Student: The target is an RNA polymerase sigma-70 ECF-like HTH domain-containing protein from Acidobacteriota: MRRKSAGASLDRMSAAIQHLFERLKAGDGAALGELTPTLYRELHRIASRHLRGERPNHTLQPTALVNEAYLKLLEGESREFTDRVHFLAVASRVIRQVLVDYGRARAARKRSPGVGGPAPLEASLEVKTGKGMEPLELIELDAAMQALAAENETMARLIEMRYFGGMTAEESAEALGMSVHVARHDIRFAQAWLRRRLSR

The starting binder is a nanobody: QVQLQESGGGLVQAGGSLRLSCAASGRTSGLARMAWFRQTPGKEREFVAAINFSNGNTLYADSVKGRLTISRGNAKNTVSLQMNVLKPDDTAVYYCAAAVKELKGPKVYWGQGTQVTVSS

Here is the predicted structure of the unmutated complex.
Amino acid sequence: MRRKSAGASLDRMSAAIQHLFERLKAGDGAALGELTPTLYRELHRIASRHLRGERPNHTLQPTALVNEAYLKLLEGESREFTDRVHFLAVASRVIRQVLVDYGRARAARKRSPGVGGPAPLEASLEVKTGKGMEPLELIELDAAMQALAAENETMARLIEMRYFGGMTAEESAEALGMSVHVARHDIRFAQAWLRRRLSR
Amino acid sequence: QVQLQESGGGLVQAGGSLRLSCAASGRTSGLARMAWFRQTPGKEREFVAAINFSNGNTLYADSVKGRLTISRGNAKNTVSLQMNVLKPDDTAVYYCAAAVKELKGPKVYWGQGTQVTVSS
Repeated sequence: MRRKSAGASLDRMSAAIQHLFERLKAGDGAALGELTPTLYRELHRIASRHLRGERPNHTLQPTALVNEAYLKLLEGESREFTDRVHFLAVASRVIRQVLVDYGRARAARKRSPGVGGPAPLEASLEVKTGKGMEPLELIELDAAMQALAAENETMARLIEMRYFGGMTAEESAEALGMSVHVARHDIRFAQAWLRRRLSR
Repeated sequence: QVQLQESGGGLVQAGGSLRLSCAASGRTSGLARMAWFRQTPGKEREFVAAINFSNGNTLYADSVKGRLTISRGNAKNTVSLQMNVLKPDDTAVYYCAAAVKELKGPKVYWGQGTQVTVSS
């Protein structure tokens, strides 16, 4: 008897997700509409990892992050997410983009309060990533990850999947078609590289 | 910066119809897609419909398929949502959204919303 049932639930979801992705890959456009509840559920799981510990009344709600991420995913190439793991990899990139955009919008409002018209969506997407991730920190992390990508694109993608997508090392390795041992090594190296750059 | 303005909401009896409209203004040169979402109090904002501005392709949530129709409006950078055979369950604030391709990738803009109330 299993004491934790998380693995069984994930197995059932993976099969349903894969069937819909296969239909979408075969050109069945209706599958995208049928995928919507599944995509929302996965995005919400990812967003909740970033928003854990949020205070009740002044935080980016997971749903707001999810809705924006969903629209961004629609603009990407659907062929990039041909199964659950590849969808999570694309979602990682999109979640990073949403969080960085929020950070930039908030920093701009702080510099110029009351200038220009209202920004209702940006106000509804107030991000709190706990004690360590203020808007300026998001901008700095993004810049450091861009610098890492210039040195090693694979390492930058692994960090993106790890931190923004909540993917395991195993899932990240599968997404990139690499051995898990190499992925773990590259993640540790990339984390050290980023830590050094951000402490300056 | 893109601004979105919804219009057309209101009170209607069950079985009736409404047409919502949304206009995008500002830096719209990369406008790629517009969408409608809706939210009832105490629930999460849910996707309703989207339209691709380059090819006209539409996408609908299953809950509204066949009753709600998204289309490009007559005016530039506008979208409509024709809402037929309305049910009390369709009562919500309807939000317009736009995905705009920018140098750093797609960016999403939201309107302030318009209330639709369907009385039984």

Where do they meet?

Tutor: On a helical surface where the target's hydrophobic Y70, L71 and L74 lie among polar N67 and charged E68, K72 and E75. The nanobody uses both its CDR loops and its framework, including F37, F47 and W110. Numbering is sequential along each chain, not an antibody scheme. All structures and binding effects here are predictions from modelled interfaces, not measurements.

Student: What does N57→L do in the binder's CDR2?

Tutor: It scores below the start. N57 has no stable contact with the target, and the leucine variant cannot be placed reliably, so the contacts don't explain the drop.

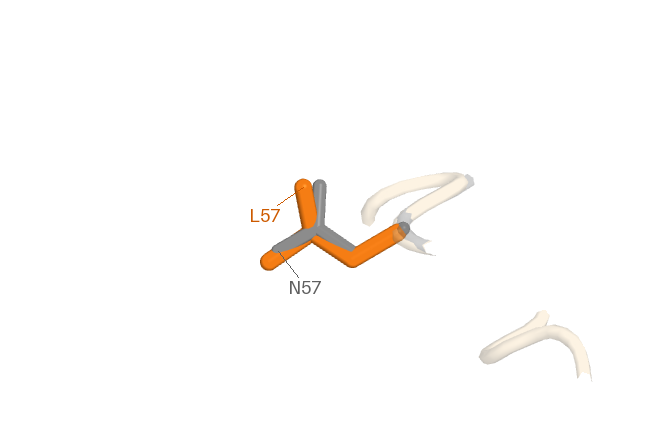
N57→L is overlaid on the earlier pose, old side chain gray and new orange, with no target residue (blue in other close-ups) near enough to draw. Here and below, any dashes link polar atoms that lie close in one sampled model; the text goes by what most predictions agree on, which may be fewer bonds.

Student: And N57→L together with S54→D in CDR2 and P106→S in CDR3?

Tutor: That design comes out behind the start in the prediction, with no dependable pose. Of the three original residues, only P106 steadily engages the target, resting on E75 and hydrogen-bonding through its backbone to K72. Serine might loosen that loop, but its effect isn't isolated.

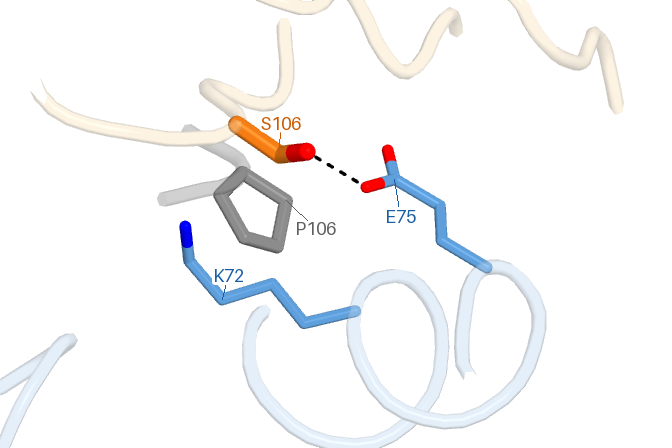
P106→S is shown with target K72 and E75.

Student: What about R33→I in CDR1?

Tutor: The modelled interface improves greatly, making this the best design so far. Arginine forms a salt bridge with target E75 and a hydrogen bond to the backbone of target L74. Isoleucine gives up both but still lies against those residues, and binder E44 also loses its hydrogen bond to target H44. A compact hydrophobic side chain apparently suits this spot well enough to outweigh those losses.

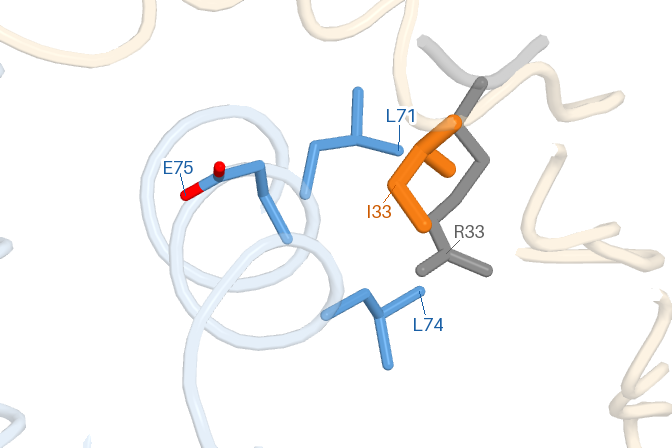
R33→I appears beside target L71, L74 and E75.

Student: Keeping I33, what happens with K101→R in CDR3?

Tutor: The prediction is essentially unchanged, so lysine stays. Both side chains lean on target E75 and form a salt bridge with it, which suggests that either positive group serves.

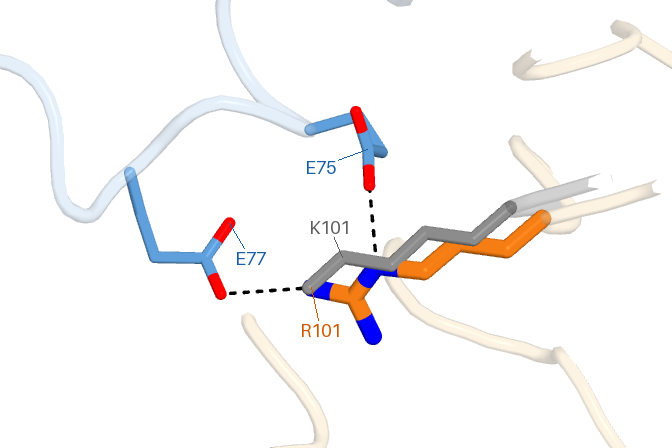
K101→R is drawn with target E75 and E77.

Student: How does V108→Y fare, further along CDR3?

Tutor: It is expected to be a much weaker binder than the best design so far. Valine nestles among target E68, L71 and K72, while the tyrosine variant finds no convincing pose. The ring is probably too large for that space.

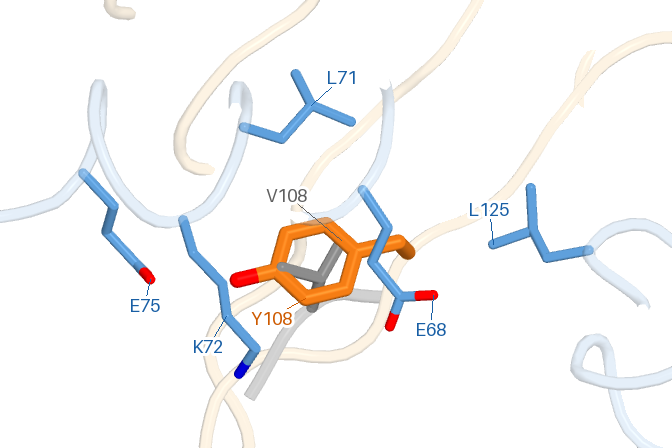
V108→Y is shown among target E68, L71, K72, E75 and L125.

Student: And V108→M?

Tutor: It also scores far below the best design so far, and its placement is uncertain. Methionine is hydrophobic and flexible, so hydrophobicity alone seems insufficient. Valine's short, branched shape may be what fits against target L71.

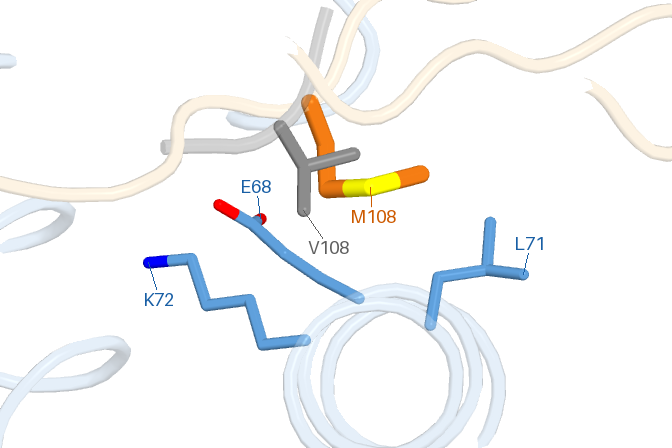
V108→M appears with target E68, L71 and K72.

Student: What does K101→M do?

Tutor: The design is far less likely to bind, by the model, and has no reliable pose. Methionine keeps much of lysine's length but cannot form its salt bridge with target E75. Since arginine is tolerated, the positive charge looks important.

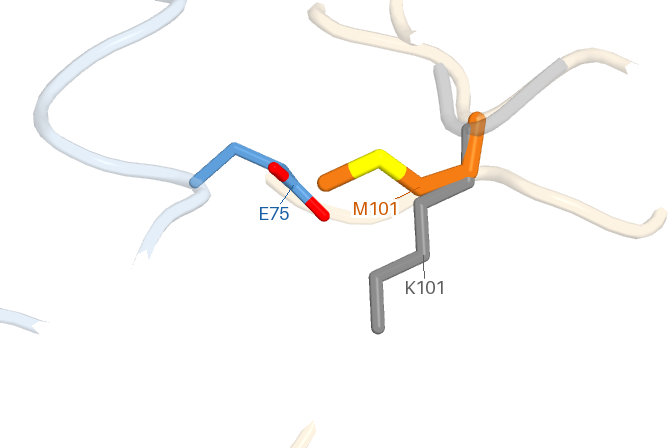
K101→M is overlaid on the earlier pose beside target E75.

Student: Suppose I33→T, N52→F and P106→R come together, one in each CDR.

Tutor: The modelled interface deteriorates sharply. Beforehand, I33 sits against target L74 and E75, N52 grazes L74, and P106 meets target K72 and E75. The new contacts can't be trusted, so reduced hydrophobicity, added bulk and a looser loop all remain possible causes.

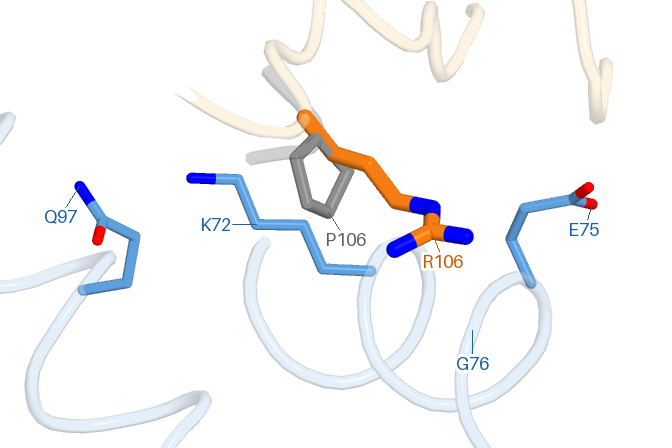
P106→R is drawn with target K72, E75, G76 and Q97.

Student: What about A32→L and I33→K in CDR1, with A97→Y in CDR3?

Tutor: That comes out far behind in the prediction, without a settled pose. Binder A32 only brushes target E75, as A97 does target L71. Larger residues may not fit there, and lysine puts a charge where isoleucine meets target L74, but these effects can't be separated.

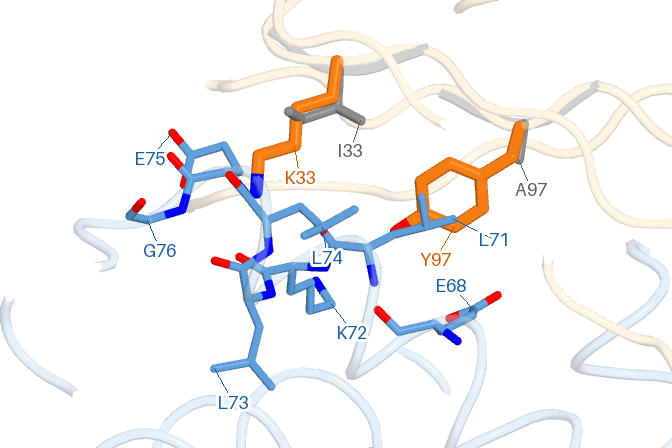
I33→K and A97→Y are overlaid on the earlier pose, with target residues including E68, L71, L74 and E75.

Student: And N52→K combined with N57→L and K101→R?

Tutor: This is expected to be a stronger binder, and all three mutations join I33 in the best design so far. Where N52 hardly reaches the target, K52 hydrogen-bonds to the backbone of L74 and G76, whose carbonyl oxygens suit its amino group. L57 now touches target G29, and R101 keeps the salt bridge to target E75. Elsewhere, binder F47 gains contact with target T36, and binder K104 no longer sits near the like charge of target R104. No single mutation can take the credit, though the leucine that hurts the starting design is evidently acceptable in this company.

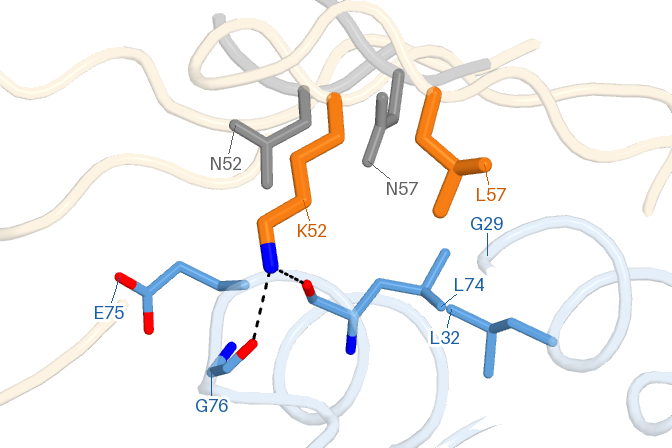
N52→K and N57→L are shown with target G29, L32, L74, E75 and G76.

Student: From that design, what does K52→H do?

Tutor: It scores below the best design so far. Histidine keeps the hydrogen bond to the backbone of target L74 but loses the one to G76. Lysine's reach, and perhaps its charge, seems to help it span both.

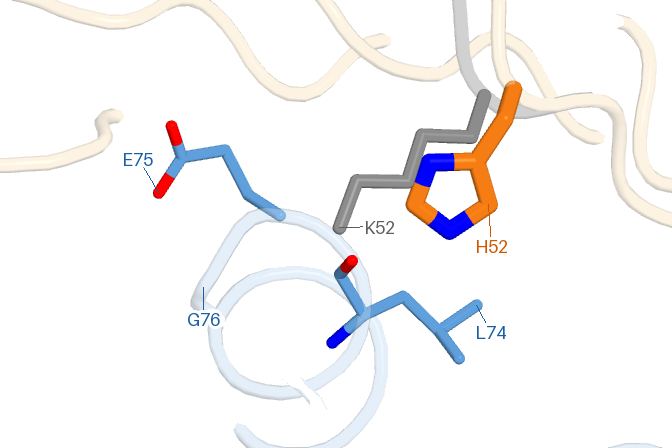
K52→H appears beside target L74, E75 and G76.

Student: How about I33→Y?

Tutor: The modelled interface deteriorates badly. Tyrosine still lies against target L74 and E75, but binder K52 loses its hydrogen bonds to the target backbone, and binder A99 comes away from target L71. The larger ring appears to keep its own contacts at its neighbours' expense.

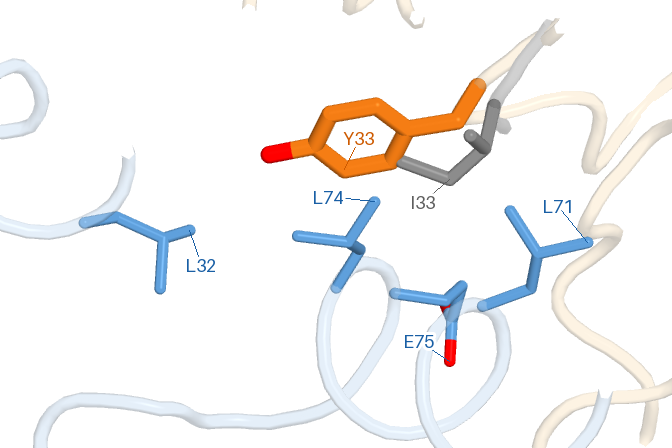
I33→Y is drawn with target L32, L71, L74 and E75.

Student: And I33→K by itself?

Tutor: By the model, it is much less likely to bind. Isoleucine's fit against target L74 and E75 gives way to an uncertain pose. Lysine might seem a natural partner for that glutamate, but, like arginine and tyrosine, it does far worse than isoleucine. The position seems to need something compact and nonpolar.

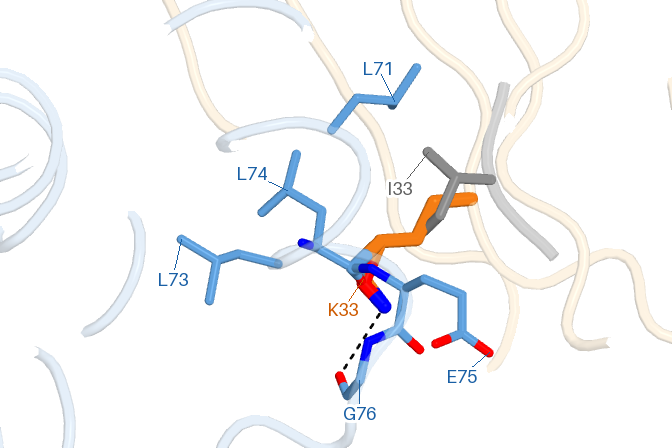
I33→K is shown with target L71, L73, L74, E75 and G76.

Student: What happens with L57→I, A97→G and V108→S?

Tutor: The design scores far below the best so far. I57 still touches target G29, and G97, like alanine, only skims target L71. S108 trades valine's packing for a hydrogen bond to target E68. In the framework, F37 loses target L71, and W110 shifts from target N67 to L71. Binder A32 and R101 gain contacts with target E75, but these apparently don't repay the lost packing. Serine is a plausible culprit, though it isn't tested alone.

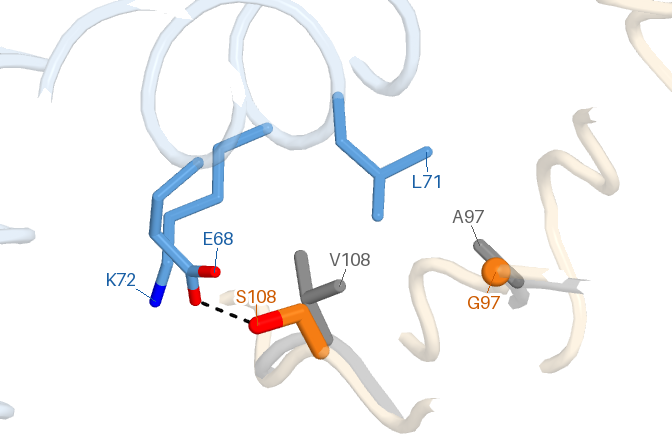
V108→S and A97→G appear with target E68, L71 and K72.

Student: What about A99→V, R101→Y and P106→F, all in CDR3?

Tutor: It comes out behind in the prediction. V99 keeps alanine's contact with target L71. F106 retains the backbone hydrogen bond to target K72 but no longer packs against it. Y101 has no lasting contact, so the salt bridge to target E75 disappears, although binder K52 now touches that residue. Losing the charge may contribute, as K101→M suggests.

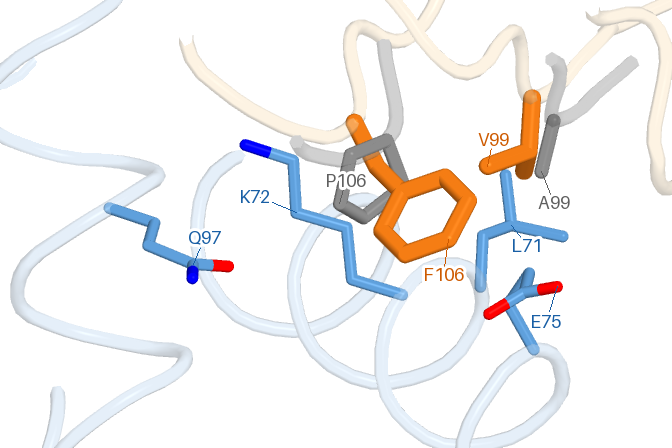
P106→F and A99→V are drawn with target L71, K72, E75 and Q97.

Student: And L59→M in CDR2, with A99→T and P106→Y?

Tutor: That is expected to be a far weaker binder. M59 keeps target L74 but exchanges target L32 for G33, and T99 moves from target L71 to E75. Y106 gains a hydrogen bond to E75 while losing proline's packing against target K72. Meanwhile, binder R101 loses its salt bridge, and K52 its bond to target G76. The newcomers around E75 may displace arginine, a better partner for it.

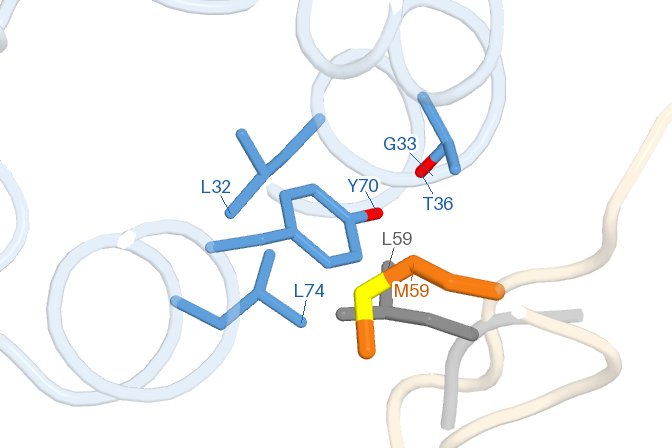
L59→M is shown with target L32, G33, T36, Y70 and L74.

Student: What does K107→Y do in CDR3?

Tutor: It scores about level with the best design so far, so lysine stays. K107 makes only glancing contact with target K72, whereas tyrosine rests on target D101. However, binder K104 is again near target R104, and that repulsion may offset any gain.

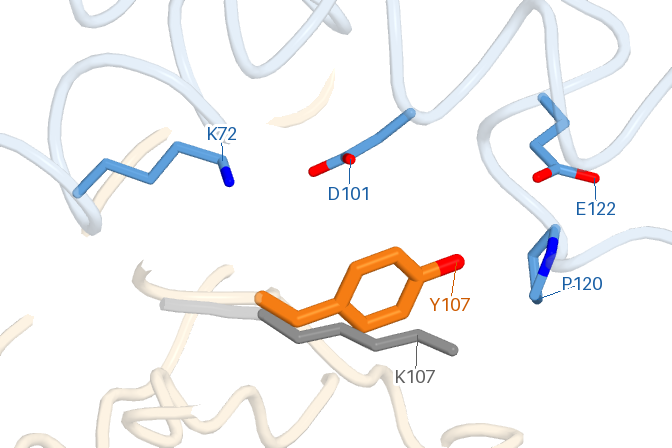
K107→Y appears with target K72, D101, P120 and E122.

Student: How do I33→F, L59→F and P106→Y fare together?

Tutor: They fall far behind in the prediction, with no trustworthy pose. Binder I33 and L59 both meet target L74, while P106 lies on target K72 and E75. Aromatic rings may overcrowd this patch, in line with I33→Y, but the blame can't be assigned to one mutation.

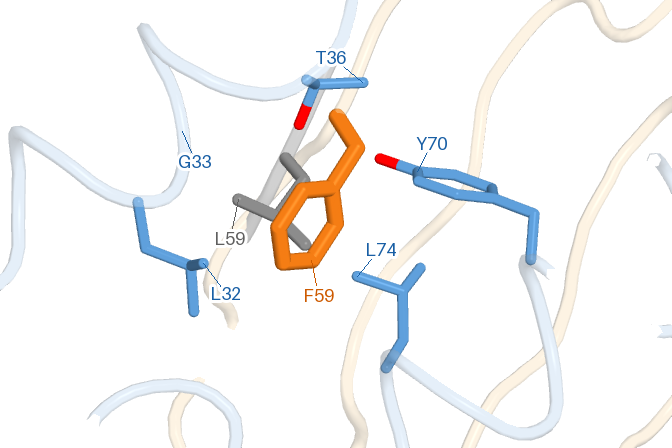
L59→F is drawn with target L32, G33, T36, Y70 and L74.

Student: Which design is best overall?

Tutor: The one carrying R33→I, N52→K, N57→L and K101→R. It scores far above the start, and its predicted interface is moderately confident. Its sequence is: QVQLQESGGGLVQAGGSLRLSCAASGRTSGLAIMAWFRQTPGKEREFVAAIKFSNGLTLYADSVKGRLTISRGNAKNTVSLQMNVLKPDDTAVYYCAAAVRELKGPKVYWGQGTQVTVSS

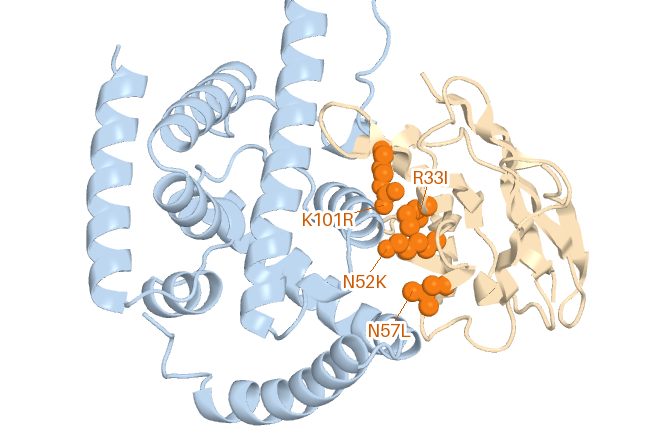
The final complex shows the target in pale blue and the binder in pale orange, with side chains that differ from the start as orange spheres.

Student: So what does this target want from a binder?

Tutor: The predictions favor compact hydrophobic side chains against target L71 and L74, most clearly isoleucine at binder position 33 and valine at 108. They also favor lysine or arginine at 101 to pair with target E75, and lysine over histidine at 52 to reach the backbone of target L74 and G76.

Binder L57, L59, A99 and P106 add packing, though none is shown to help on its own. Framework F37, E44, R45, F47 and W110 complete the interface and are never varied.

The predictions argue against long or bulky replacements at 33 and 108, positive charge at 33, and removing the charge at 101. They also suggest judging any new hydrogen bond by the packing and neighbouring contacts it costs.